Researcher: The target is ribosomal protein L18 from Cyperoideae: MDRFSRHLLRLVISCRKLSAEVSVPQTEAIVAMATSSEPEFALPQRALLARNPSKKILWNPETAARVGEILAQRLLAIGVDEVSVDHGEELARPPHWRRSVSPFFESVQRSGVRIEGAEKLRWP

The starting minibinder is: PSFEELAAQVEEIVKPRSPNQKQILQLLVDYYEYADEPDESYEDAGLSPEERSRRRKARAYRQLMLLKEYLLENQ

The predicted pose of the binder on its target:
Amino acid sequence: MDRFSRHLLRLVISCRKLSAEVSVPQTEAIVAMATSSEPEFALPQRALLARNPSKKILWNPETAARVGEILAQRLLAIGVDEVSVDHGEELARPPHWRRSVSPFFESVQRSGVRIEGAEKLRWP
Amino acid sequence: PSFEELAAQVEEIVKPRSPNQKQILQLLVDYYEYADEPDESYEDAGLSPEERSRRRKARAYRQLMLLKEYLLENQ
Repeated sequence: MDRFSRHLLRLVISCRKLSAEVSVPQTEAIVAMATSSEPEFALPQRALLARNPSKKILWNPETAARVGEILAQRLLAIGVDEVSVDHGEELARPPHWRRSVSPFFESVQRSGVRIEGAEKLRWP
Repeated sequence: PSFEELAAQVEEIVKPRSPNQKQILQLLVDYYEYADEPDESYEDAGLSPEERSRRRKARAYRQLMLLKEYLLENQ
């Protein structure tokens, strides 16, 4: 019981958006969020669509890293320095999504927020 | 109350609070507003477009109520 963080980090992934939510599982309340649709990403996304109007995927590994950095800053601001993830959910994702979101997890950790069991998310 | 009415109530409560809670409010409003987006999501797999939209809106509403409760409890 005390081996697990009291804050759950969850990624919601789609072609258009990468969203990170941190919640308290007992109440289900979200206490921090970060997403690739925030205004700071609007100009880069507009430039991508102007160049390739039919582009389906609106975020890339660089965006994922920045979203992770933003989330970690918000977590530290409320005194949260460790989160857990559902490792089964993360490992069940298609390999291309797992590769695309790896920079998000790396950035969260680099920014000072520990991820419980992060070594289990490394690719072989 | 409607989602818009609840969001207006929470917006007034959140004004004197931290930027983090303001950001959560804004992101929940965006999530609700774009609930009809035809994006692929693992949480929504196998659902009709109408059921996906309904679940996304309901989740956003629930999270907004939880944010309101948190803000009122932690004045």

Modeller: All structures and effects on binding here are computed predictions, not measurements.

Researcher: Binder N20, in helix 2, hydrogen-bonds to the backbone of target V31 and rests against I78. Binder Q63, in helix 3, bonds to the backbone of target E28 and I30. Can you tell me whether N20W with Q63L damages the interface?

Modeller: Yes, binding likely suffers badly. The candidate has no reliable placement on the target, so its contacts are unknown. Losing both amides may remove backbone anchors, but neither mutation can be blamed individually.

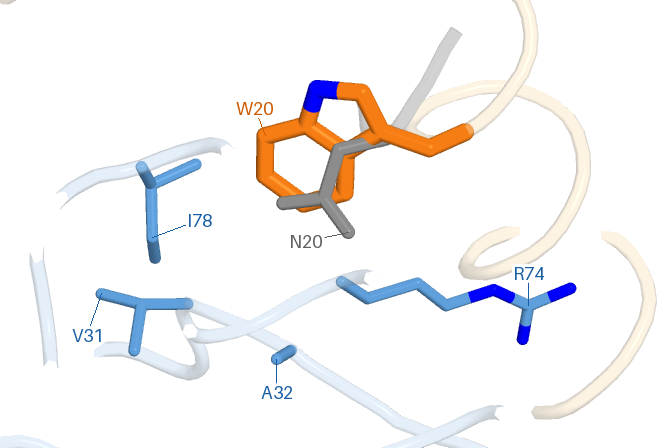
N20W near target V31, R74 and I78, with the old side chain gray, the new one orange and target residues blue. The close-ups each come from a single predicted structure, whose polar contacts are dashed; some don't hold up in repeat predictions, and the text doesn't count them.

Researcher: Binder Y31, in helix 2, only grazes target K17, while binder Q63 makes those backbone bonds. If we introduce Y31Q and Q63N, should we expect improvement?

Modeller: Yes, a large improvement is expected, and this becomes the baseline. Q31 hydrogen-bonds to target E21, while the shorter N63 gives up the backbone bonds but still touches target I30. Elsewhere, binder L28 meets target M33, and binder E40 gains a backbone bond with target C15 and a salt bridge with K56, though binder E43 loses its bridge to target R10. The binder may be seating better overall, with neither mutation separately creditable.

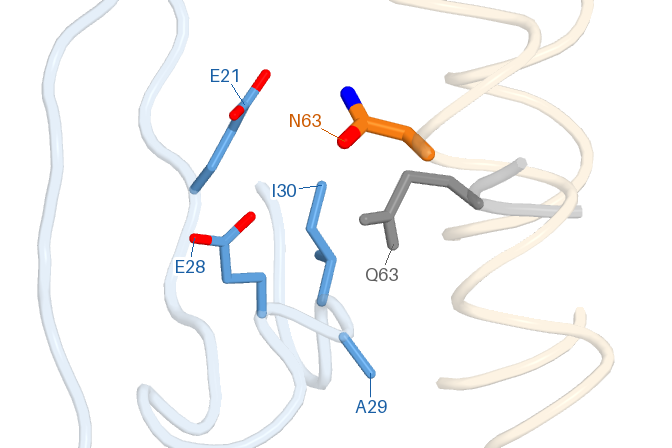
Q63N beside target E28, A29 and I30.

Researcher: In the binder's loop, S41 hydrogen-bonds to the backbone of target I13 and lies against S14. Tell me whether S41T affects binding.

Modeller: It seems to: predicted binding weakens. T41 touches target V12 and lacks the backbone bond. Binder E40 loses both its links, and binder E43 trades target R93 for R10. Threonine keeps a hydroxyl, but its extra methyl probably shifts the loop.

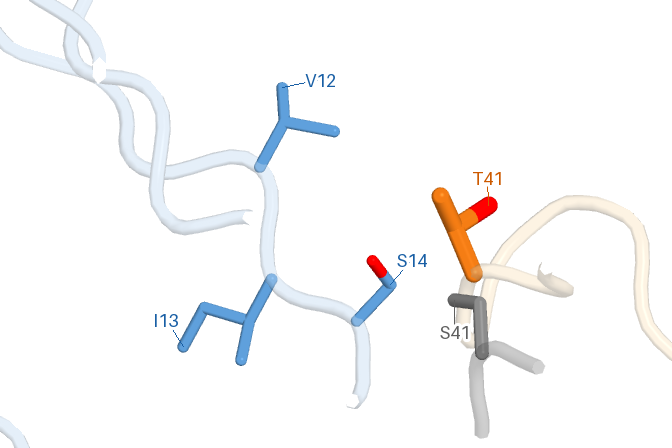
S41T with target V12, I13 and S14.

Researcher: In the same loop, D39 hydrogen-bonds to target S14 and the backbone of C15 and R16, while binder Y42 leans on target P94 and W97. Does D39N with Y42E damage the interface?

Modeller: Yes, binding likely suffers greatly. N39 still touches target R16 but loses those hydrogen bonds. E42 bonds backbone to backbone with target I13, pairs with R93 and keeps W97, but leaves P94. Binder E40 also loses target K56. A carboxylate may suit the backbone NH groups better than an amide does, though removing the ring could matter too.

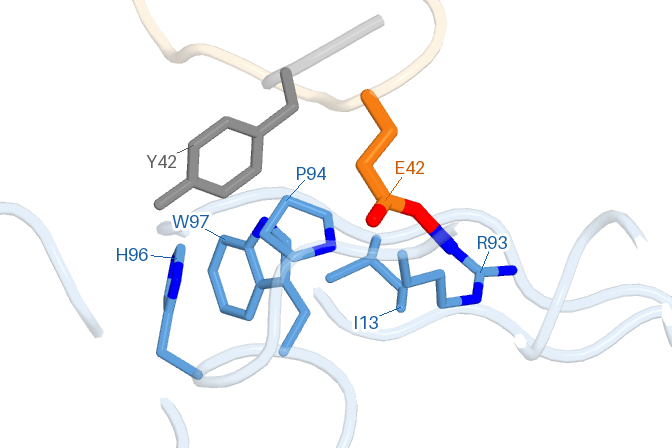
Y42E among target I13, R93, P94 and W97.

Researcher: If we introduce S41F, replacing the serine that bonds to target I13, should the binder improve?

Modeller: No, expect a steep decline. F41 spreads over target V12, I13 and S14, but its side chain cannot hydrogen-bond. As with threonine, the inference is that this site favors a small, precisely placed hydroxyl over extra bulk.

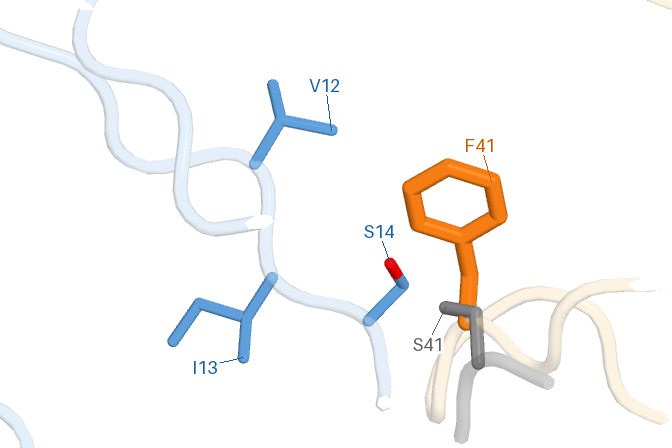
S41F alongside target V12, I13 and S14.

Researcher: Binder R59, in helix 3, forms a salt bridge with target E21. Tell me whether R59Y affects binding.

Modeller: It doesn't appear to in the prediction, so the baseline stands. Y59 hydrogen-bonds to target R10 and E21, which plausibly makes up for the lost charge pair.

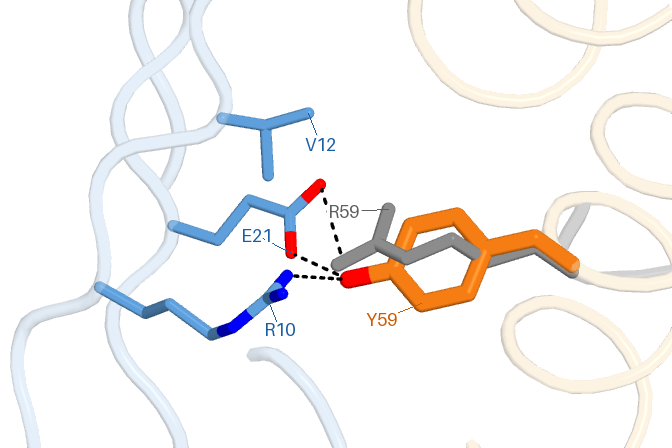
R59Y near target R10, V12 and E21.

Researcher: Binder Y34, in helix 2, has no consistent contact with the target. Can you tell me whether Y34E damages the interface?

Modeller: No, it likely benefits binding, and it joins Y31Q and Q63N in the baseline. E34 forms a salt bridge with target K17. The gain probably comes from giving an idle position a charge that complements the nearby lysine.

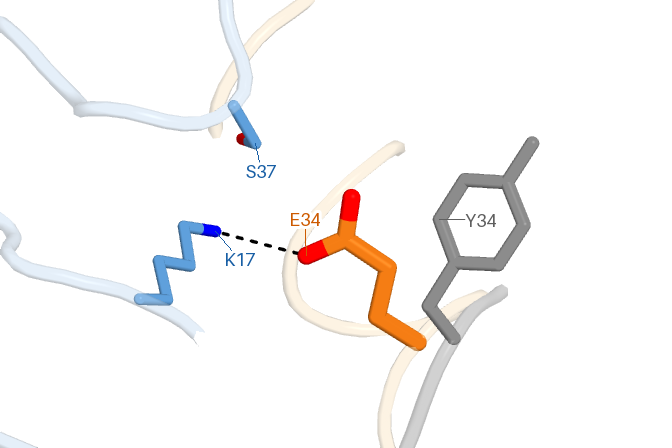
Y34E with target K17 and S37.

Researcher: Binder L27, in helix 2, sits against target M33, T35 and E38, and the binder's loop residue P38 just brushes target R16. Should we expect improvement from L27D with P38D?

Modeller: No, expect no meaningful change, and neither is kept. D27 still touches target M33 and T35 but brings its negative charge near E38, while D38 remains peripheral. Binder I24 gains target M33, and binder Q23 loses its hydrogen bond to target R74. These shifts may offset one another.

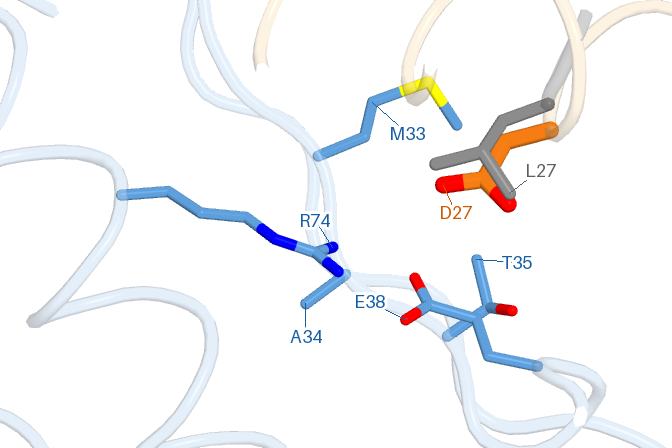
L27D beside target M33, T35 and E38.

Researcher: Binder E34 now pairs with target K17. Tell me whether shortening it through E34D affects binding.

Modeller: No real effect is predicted, so E34 stays. Aspartate makes the same salt bridge, suggesting that charge matters more than reach here, perhaps because lysine is flexible enough to meet either acid.

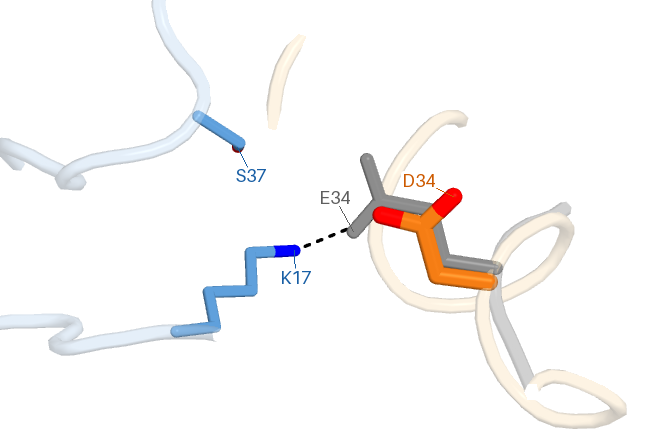
E34D near target K17 and S37.

Researcher: Binder N20 and S41 hydrogen-bond to the target backbone at V31 and I13, respectively. Does N20L with S41V harm the interface?

Modeller: Yes, binding likely suffers. L20 lies against target R74 and V41 against target S14, with both hydrogen bonds gone. Nonpolar contact seems a poor substitute for satisfying backbone groups, although this candidate cannot divide the cost between the mutations.

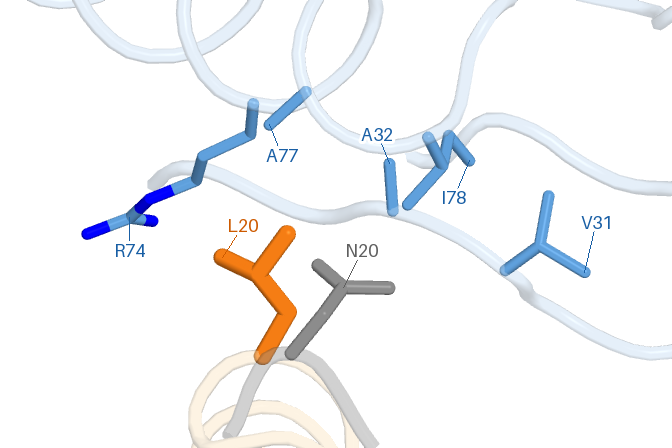
N20L among target V31, R74 and I78.

Researcher: In helix 2, binder I24 nestles against target I30, V31 and A32, and binder Q31 bonds to target E21. If we introduce I24V and Q31D, should the binder improve?

Modeller: No, expect much the same binding, leaving the baseline unchanged. V24 stays on the hydrophobic patch, touching target I30, A32 and M33. D31 gains a salt bridge with target K17 but sits near the like-charged E21, so attraction and repulsion may cancel. Binder Q23 also loses its bond to target R74.

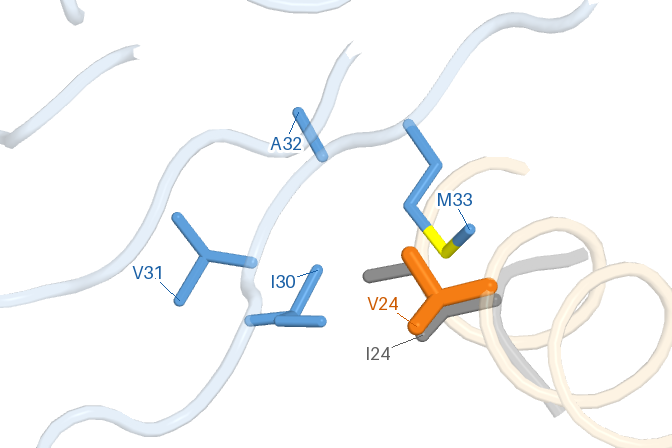
I24V with target I30, V31, A32 and M33.

Researcher: In this baseline, binder Y42 hydrogen-bonds to target R93 and rests against R93, P94 and W97. Tell me whether Y42E alone affects binding.

Modeller: It seems to: modelled binding weakens. E42 gains a salt bridge with target R93 and a backbone bond with I13, but loses P94, and binder Q23 loses its bond to target R74. The broad ring probably fits the proline and tryptophan surface better. The larger decline when D39N accompanies this mutation suggests that D39 matters too, though the baselines differ.

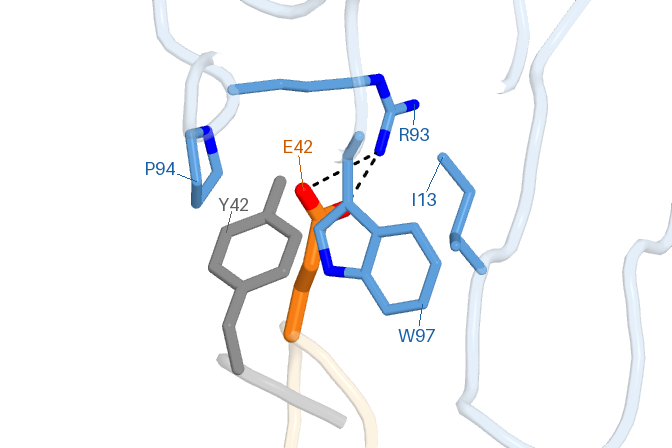
Y42E beside target I13, R93, P94 and W97.

Researcher: Binder N20 bonds to target V31 and touches I78, whereas binder E73, in helix 3, has no lasting target contact. Would N20W with E73L damage the interface?

Modeller: Yes, binding likely suffers. W20 touches target V31 and I78 without the hydrogen bond, and binder I24 loses target A32. L73 remains unengaged. That makes the lost asparagine the likelier cause, though an indirect effect of E73L cannot be excluded.

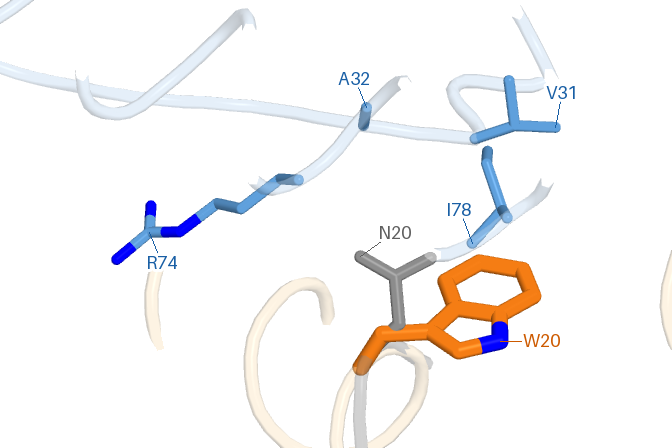
N20W near target V31, A32 and I78.

Researcher: The binder's loop residue E37 forms a salt bridge with target R16. Should we expect E37D to improve things?

Modeller: No, expect no meaningful change, so E37 stays. The shorter D37 has no stable target contact. The bridge therefore seems dispensable, perhaps because binder D39 also engages target R16.

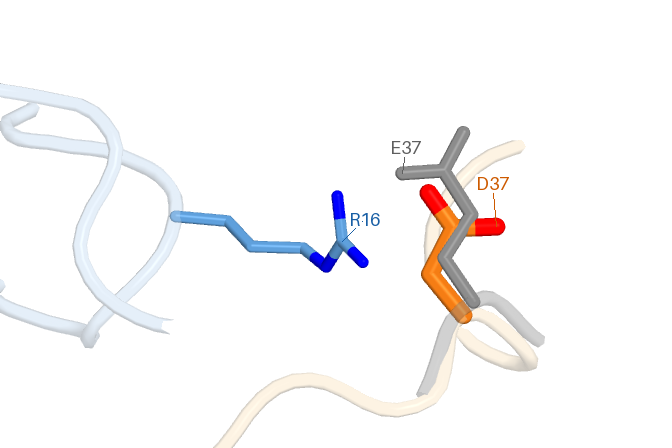
E37D with target R16.

Researcher: Binder R59 pairs with target E21 but also lies near the positive R10. Tell me whether R59H affects binding.

Modeller: Predicted binding appears to hold level, and the baseline keeps arginine. H59 hydrogen-bonds to target E21, and binder E34 gains a bond to target S37. As with tyrosine, a hydrogen bond to that glutamate seems to serve about as well as a salt bridge.

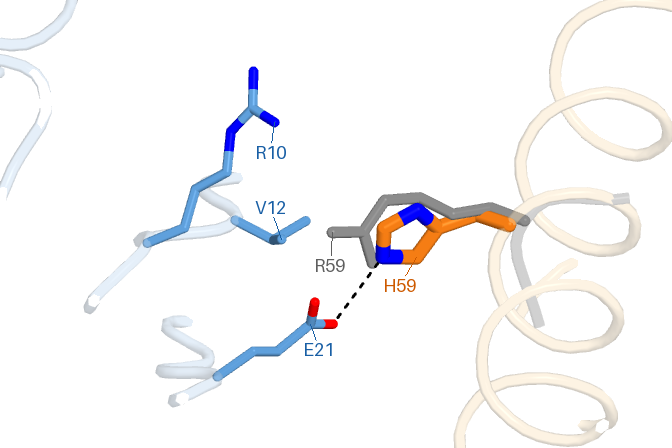
R59H alongside target R10, V12 and E21.

Researcher: Binder L28, in helix 2, touches target M33, and binder Y70, in helix 3, covers target A29 and V31. Does L28W with Y70M damage the interface?

Modeller: Yes, binding likely suffers. W28 reaches target E21, I30 and M33, while M70 keeps only target A29. Binder Q31 loses its bond to target E21, binder N63 loses target I30, and binder I24 shifts from target A32 to M33. The tryptophan may crowd out its neighbors, but the lost tyrosine contact could also contribute.

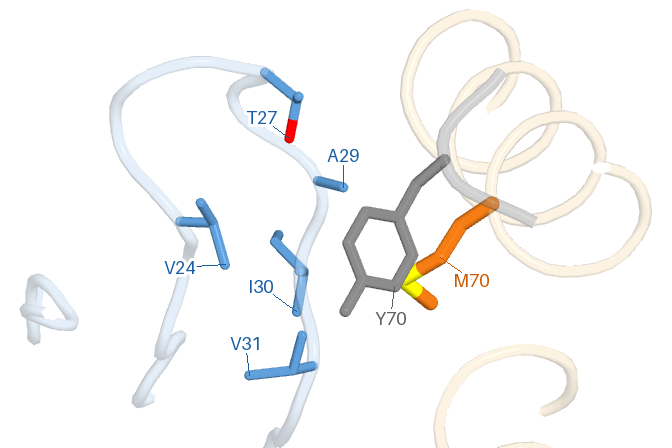
Y70M near target A29, I30 and V31.

Researcher: Which candidate is best overall?

Modeller: The one carrying Y31Q, Y34E and Q63N, which has a confidently modelled interface and is predicted to bind far better than the start: PSFEELAAQVEEIVKPRSPNQKQILQLLVDQYEEADEPDESYEDAGLSPEERSRRRKARAYRNLMLLKEYLLENQ

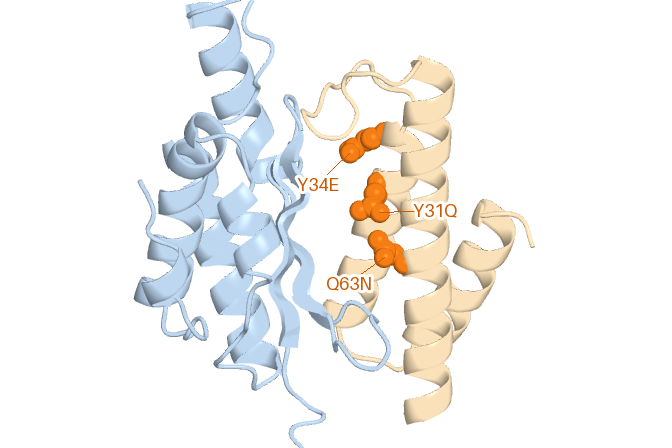
The whole final complex, with the target pale blue, the binder pale orange and side chains that differ from the start as orange spheres.

Researcher: What does this target want from a binder?

Modeller: The predictions favor a loop that hydrogen-bonds along the target backbone from I13 to R16, with aspartate at binder position 39 and serine at 41, followed by tyrosine at 42 against target P94 and W97. In helix 2, they favor asparagine at 20 for the backbone of target V31, moderately sized hydrophobic residues at 24 and 28 for the patch from target I30 to M33, and an acid at 34 for target K17. Binder Q31 and N63 are favored as a pair. Support for the choices at 20, 24, 28 and 39 comes only from combined mutations, so it is less certain.

Binder position 37 tolerates a shorter acid, and 59 accepts other hydrogen-bonding partners for target E21. The predictions argue against enlarging S41, exchanging the Y42 ring for an acid, combining a bulky 28 with a ringless 70, or trading the backbone hydrogen bonds at 20 and 41 for hydrophobic bulk.